# Designing a nanobody against ribosomal protein bL9

The target is large ribosomal subunit protein bL9 from Candidatus Vogelbacteria.

Target sequence: MKVILLKNVPRVGERYEIKEVAPGYARNILFRQNLALPVTPENLKKAKTWQAGRERERAGGEELAETAAKKLTGYTLPMLAKASAEGHLFAGLDKNEVVSALTKETGIKLTAEALALAKPIKSLGLHQLSARLTGGREVQFQILVSPEK

Starting nanobody, numbered sequentially: QVQLQESGGGLVQAGGSLRLSCAASEHTSGINVMGWFRQAPGKEREFVAAIFLSNDATYYADSVKGRFTISRDNAKRTQYLQMSSLKPEDTAVYYCAADDRRNFDEKPESFDYWGQGTQVTVSS

Backbone model:
């Protein structure tokens, strides 16, 4: 019999898919545990609405990630920091400071965890960085750390 | 379309100072970095200095660090290159350049907009 999945079911299918399953399995496991609905005209109409909503959300997230990736790829983020005459920063620049500066300069909002920065930046000059954007896309950019007057 | 106009070039004695200016025809939101390149006869165009318009962050070629200072006046849409302790090796045509926020590196290909150039000659 055909059923509409309400959740991901291992070895059967993903949420909102329509799958053919054995009638006994559907009645005794899937329906009893609220993991699926029987295919009816009313339930098909609901499933189409749910699938359309899910597809719209996924497509929207992918567009935002693609736009951010195009803006950030190869971008140079200028940052000011207080440094010694030898170019050593008095206070290192951490992920939070980089994310804040990036948002101010570009409007791109990242979590600190999105940046591949293992240790704070402690020197002036050009530094290569990578970020993982929404949807798992990875981009390369750089920062230029210049002395604060 | 941005147009850049340099001024302030000329002849100067070694050890002297000179200030170059570069005026932009209009303020545009697409320009994020301005800078200077130079070209001596028979050589390739080389990077000198850059300034980022969002926060005045600066970057200098090693050959001019400590001798040259780049700055700007946003109200006048003008950037400046203050050159001090000039050497005969600094003799070149100096070009103002601008770019719209892409890759920054020390390469001329990274800059979309260019001035016509101004001659600087340093005599010994």
């Amino acid at each position: 019999m055909k059923v509409i999945l309400l959740k991901n079911v291992p070895r059967v299918g993903e949420r909102y898919e329509i799958k053919e399953v054995a009638p006994g399995y559907a009645r005794n496991i899937l329906f009893r545990q609220n993991l699926a609905l029987p295919v009816t005209p009313e339930n098909l109409k609901k499933a189409k609405t749910w699938q359309a909503g899910r597809e719209r959300e996924r497509a929207g997230g992918e567009e935002l990630a693609e736009t951010a990736a195009k803006k950030l790829t190869g971008y140079t983020l200028p940052m000011l920091a207080k440094a010694s005459a030898e170019g050593h920063l008095f206070a290192g620049l951490d992920k939070n400071e980089v994310v804040s500066a990036l948002t101010k300069e570009t409007g791109i909002k990242l979590t600190a965890e999105a940046l591949a920065l293992a240790k704070p930046i402690k020197s002036l000059g050009l530094h290569q960085l990578s970020a993982r954007l929404t949807g798992g896309r990875e981009v390369q950019f750089q920062i230029l750390v210049s002395p604060e007057k | 379309q941005v147009q850049l106009q340099e001024s302030g070039g000329g002849l100067v004695q070694a050890g002297g100072s000179l200030r170059l200016s570069c005026a932009a025809s209009e303020h545009t939101s697409g320009i994020n970095v301005m800078g200077w390149f130079r070209q001596a006869p028979g050589k390739e165009r080389e990077f000198v200095a850059a300034i980022f318009l969002s926060n005045d962050a600066t970057y200098y070629a090693d050959s001019v660090k400590g001798r040259f200072t780049i700055s700007r006046d946003n109200a006048k849409r003008t950037q400046y290159l203050q050159m001090s302790s000039l050497k005969p090796e600094d003799t070149a045509v100096y070009y103002c350049a601008a770019d719209d926020r892409r890759n920054f590196d020390e390469k001329p290909e990274s800059f979309d907009y260019w001035g016509q150039g101004t001659q600087v000659t340093v005599s010994s």

All structures and binding outcomes here are computed predictions, not experimental measurements.

## S54D/N55M

What happens when S54D/N55M replaces two neighbors in the binder's CDR2 loop?

Result: The mutant is predicted to weaken binding greatly. In the parent sequence, S54 hydrogen-bonds to target E105, while N55 bonds to the backbone of target P78 and rests against P78 and L80. The mutant cannot be placed reliably. Aspartate may repel the target's glutamate, but neither change is tested alone.

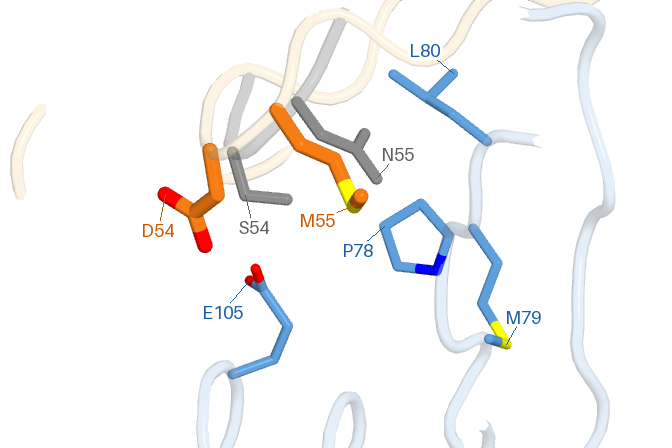
S54D/N55M near target P78, M79, L80 and E105, with old side chains gray, new ones orange and target residues blue. Each close-up shows one of several predicted models, with close polar atoms joined by dashes; the text follows the consensus of the predictions, so the two can differ.

## T58S/R102Y

How does the binder fare with T58S in CDR2 and R102Y in CDR3?

Result: The pair is predicted to be very harmful. T58 bonds through its backbone to target S146, and R102 only grazes target G74 and T76. The mutant has no dependable binding position, and these contacts do not reveal which change is responsible.

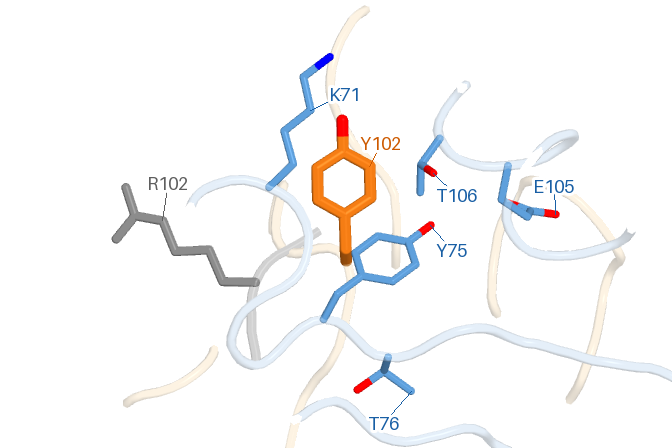
R102Y overlaid on the parent's pose, with target K71, Y75, T76, E105 and T106.

## F52L

What does F52L in CDR2 do?

Result: This change is expected to reduce affinity sharply. F52 lies against target T76, P78 and L144, whereas the mutant finds no convincing fit. Leucine is also hydrophobic, so the patch probably needs the size or flat shape of the ring.

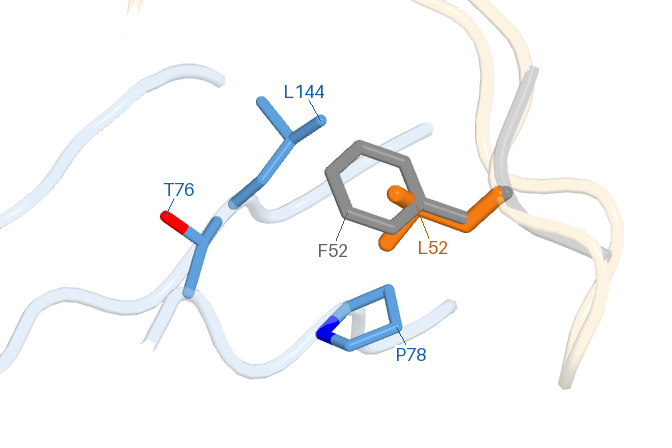
F52L overlaid on the parent's pose, with target T76, P78 and L144.

## F52Y/R101V

What follows from pairing F52Y with R101V in CDR3?

Result: Binding is predicted to weaken greatly, leaving the complex uncertain. Tyrosine's hydroxyl may fit poorly where F52 meets target T76, P78 and L144. However, losing binder R101, which brushes target Y75, could also matter.

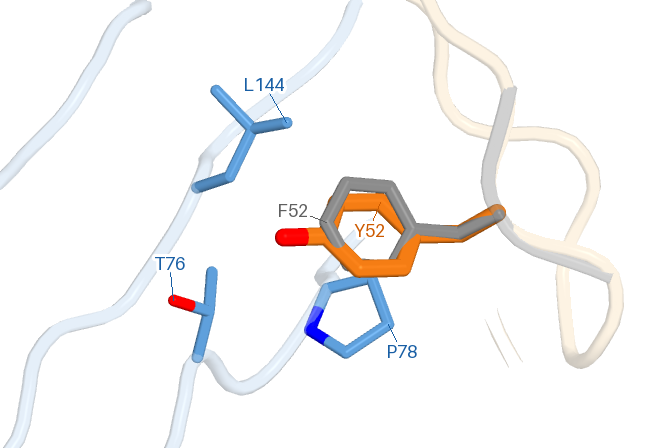
F52Y overlaid on the parent's pose, with target T76, P78 and L144.

## N32R

How does N32R in CDR1 affect binding?

Result: It is predicted to strengthen binding greatly, and this mutant becomes the parent sequence. N32 makes no lasting contact. R32 lies against target Y75, hydrogen-bonds to it and to the backbone of target T76, and forms a salt bridge with target E105. Arginine's length and charged tip likely reach partners that asparagine cannot.

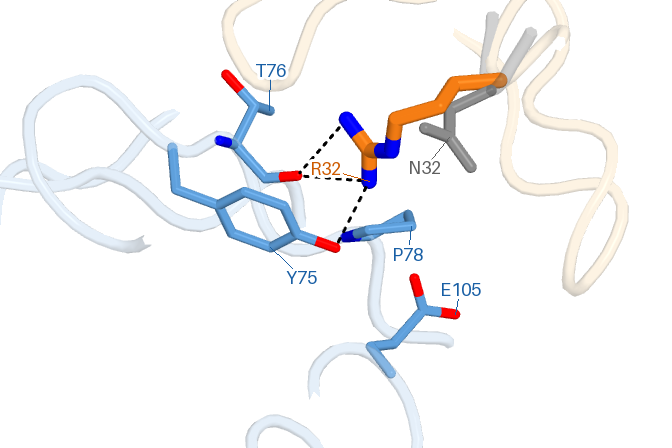
N32R with target Y75, T76, P78 and E105.

## Y59L/R102W

What is the effect of Y59L in CDR2 with R102W in CDR3?

Result: The mutant is expected to reduce affinity substantially. L59 keeps the contacts of Y59 with target L126 and L144. In the current parent sequence, R102 rests on target K71 and Y75 and hydrogen-bonds to the target backbone at T73 and T76. W102 touches target K71, Y75 and T106 but lacks those bonds, and binder F104 loses its backbone bond to target Q142. The missing hydrogen bonds may explain the drop, though Y59L could contribute.

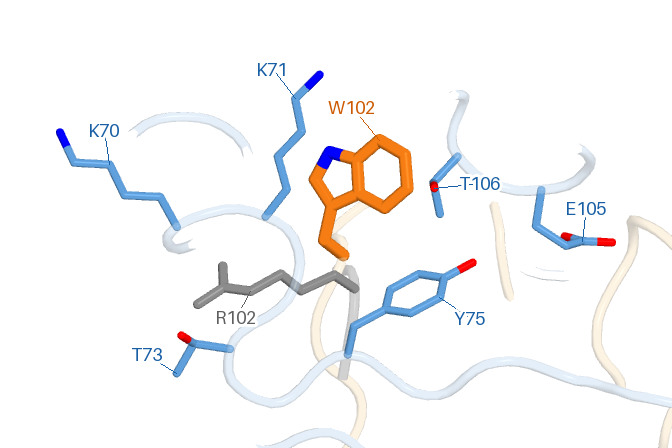
R102W with target K70, K71, T73, Y75, E105 and T106.

## S54T

What happens when S54T adds a methyl group in CDR2?

Result: The change is predicted to be harmful. Both serine and threonine hydrogen-bond to target E105, so the contacts do not explain the difference.

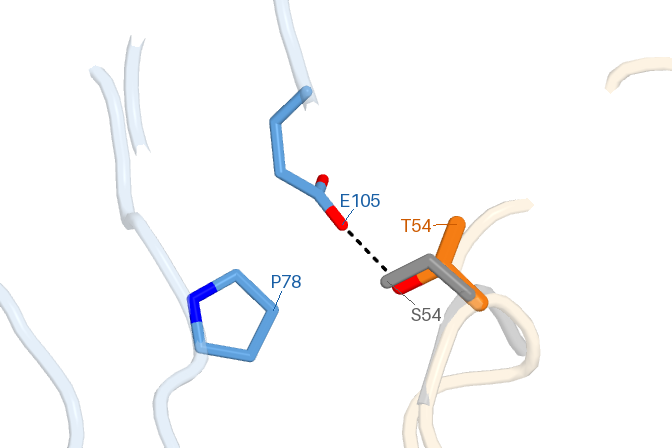
S54T with target P78 and E105.

## S29F/R32H

How does the CDR1 mutant S29F/R32H compare with the parent sequence?

Result: It is predicted to weaken binding. Neither S29 nor F29 engages the target steadily, and H32 loses the arginine's contacts with target Y75, T76 and E105. The shorter, mostly neutral histidine is the likelier cause, although the changes are not separated.

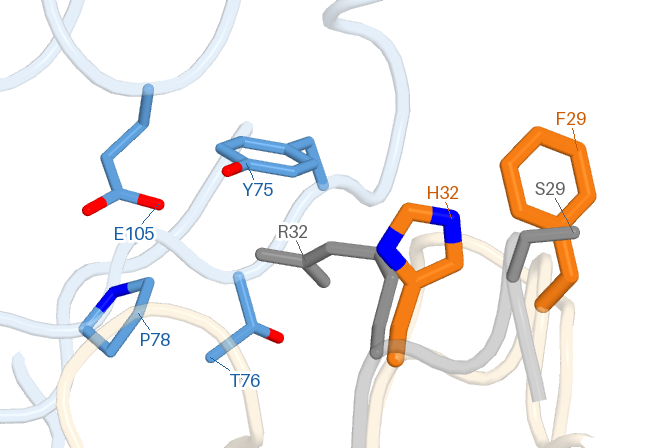
S29F/R32H with target Y75, T76, P78 and E105.

## G30S

What comes of G30S in CDR1?

Result: The change is predicted to be harmless but brings no gain, so it is not kept. Neither residue makes a persistent target contact.

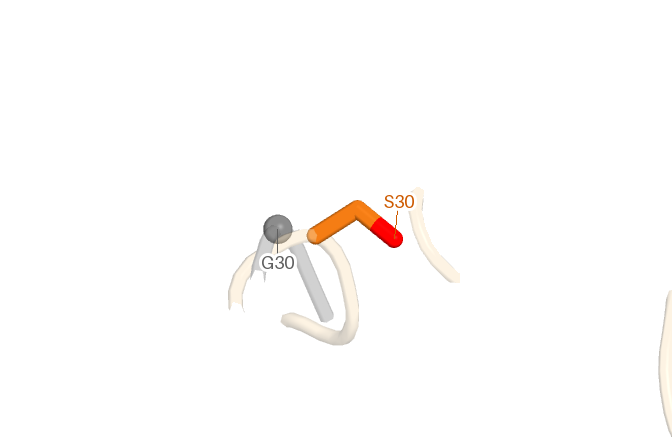
G30S, with no target residue near enough to draw.

## T58M/R102E

What do T58M in CDR2 and R102E in CDR3 do together?

Result: They are expected to reduce affinity severely. In the parent sequence, T58 bonds to target S146 and R102 engages target K71, T73, Y75 and T76. The mutant has no trustworthy pose. Glutamate's side chain cannot donate hydrogen bonds to backbone carbonyls as arginine's can, which may matter, but T58M could share the blame.

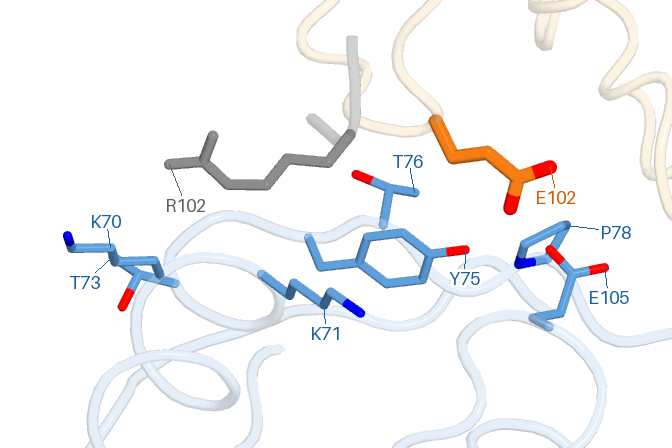
R102E overlaid on the parent's pose, with target K70, K71, T73, Y75, T76, P78 and E105.

## N103K/E106P

How does the binder respond to N103K/E106P in CDR3?

Result: The pair is predicted to be helpful, and both changes join the parent sequence. N103 sits against target G74, while K103 only skims target G74, T76 and Q142. Binder position 106 has no steady contact before or after. Proline might stiffen the loop, but the contacts do not account for the gain.

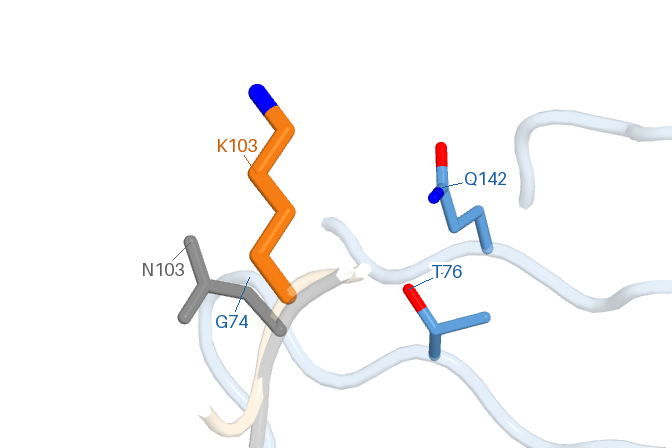
N103K with target G74, T76 and Q142.

## N55V

What does N55V do in CDR2?

Result: Predicted binding is essentially unchanged, and the parent sequence stays. Valine still touches target P78 but loses asparagine's hydrogen bond to its backbone. Binder T58 gains a hydrogen bond to target S146, which may compensate.

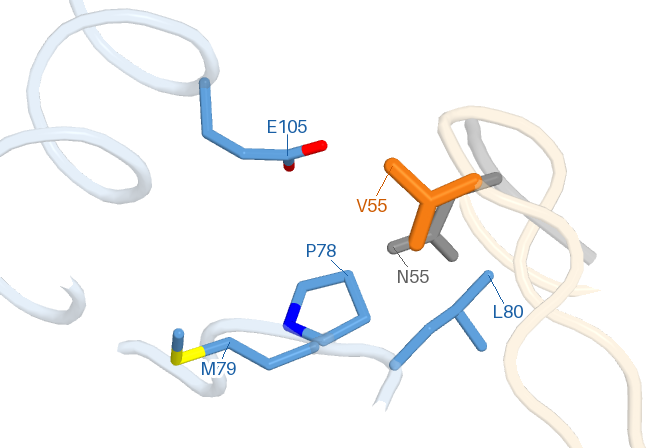
N55V with target P78, M79, L80 and E105.

## N55V/S110G

What if N55V comes with S110G in CDR3?

Result: Affinity is expected to stay about level, and the mutant is not adopted. V55 again loses the bond to target P78 while binder T58 gains one to target S146. Binder position 110 has no regular contact as either residue.

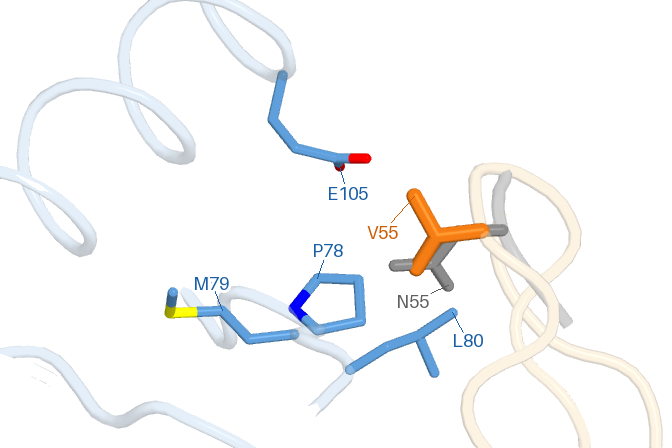
N55V in the N55V/S110G mutant, with target P78, M79, L80 and E105.

## N55V/D105Q

How does N55V combine with D105Q in the binder's CDR3?

Result: The pair is predicted to be harmless, without benefit, and is not carried forward. The same exchange of hydrogen bonds at target P78 and S146 appears. Binder position 105 makes no stable contact, whether charged or neutral.

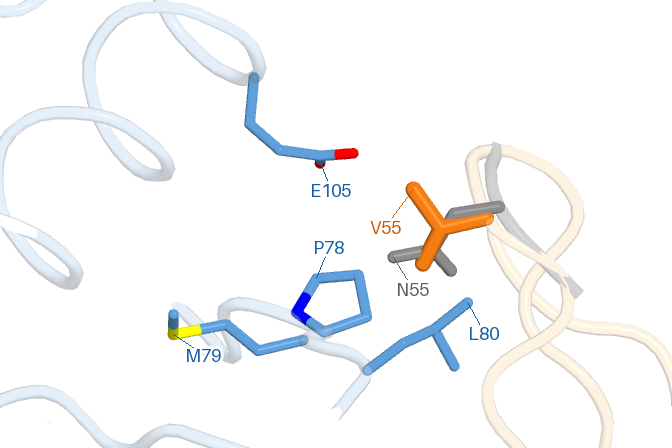
N55V in the N55V/D105Q mutant, with target P78, M79, L80 and E105.

## D99T

What happens when D99T removes a negative charge from CDR3?

Result: The change is expected to enhance affinity and enters the parent sequence. Neither residue contacts the target consistently, so the effect may be indirect, perhaps through loop shape or charge.

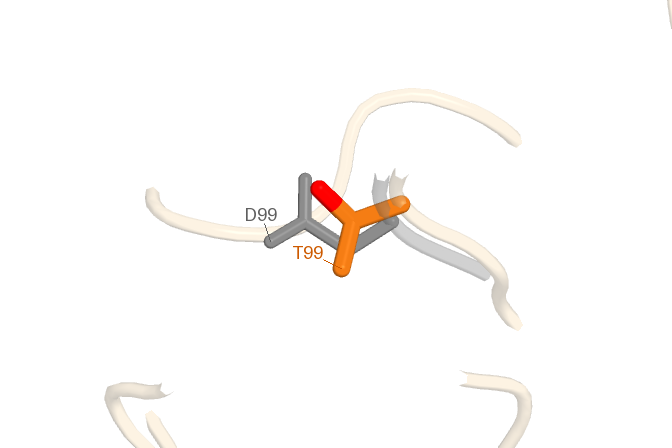
D99T, with no target residue near enough to draw.

## What the predictions favor

The best design carries N32R/D99T/N103K/E106P. It is predicted to bind far more strongly than the starting nanobody, with a confidently modelled interface.

Final sequence: QVQLQESGGGLVQAGGSLRLSCAASEHTSGIRVMGWFRQAPGKEREFVAAIFLSNDATYYADSVKGRFTISRDNAKRTQYLQMSSLKPEDTAVYYCAATDRRKFDPKPESFDYWGQGTQVTVSS

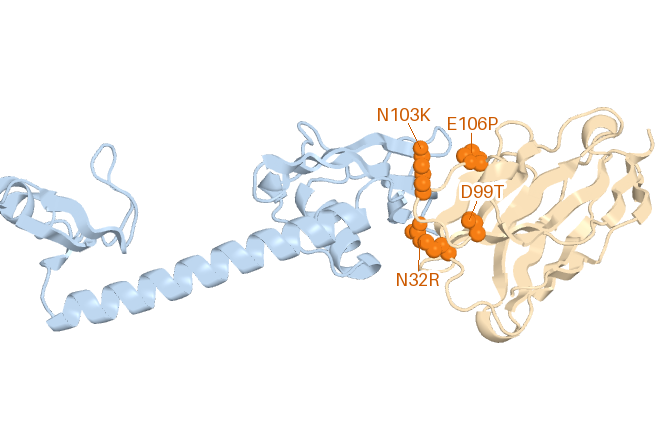
The final complex, with the target pale blue, the binder pale orange and side chains that differ from the start as orange spheres.

The predictions favor long hydrogen-bond donors around target Y75, supplied by arginines at binder positions 32 and 102. R32 engages target Y75 and the T76 backbone, although its salt bridge is absent from the final model. R102 rests on target Y75 and bonds to the target backbone at K70, K71, T73 and T76. Binder F104 adds packing and a backbone bond at target T76.

In CDR2, the predictions favor phenylalanine at 52 against target T76, P78 and L144, and serine at 54 facing target E105. Binder A57, T58 and Y59 extend the interface across target P78, S146, L126 and L144, and binder position 55 accepts asparagine or valine. In CDR3, T99 and the K103/P106 pair are favored despite little direct contact.

The predictions argue against leucine at binder position 52 and threonine at 54. They also discourage an acid at 54 and replacing either key arginine, though that evidence comes mostly from paired changes.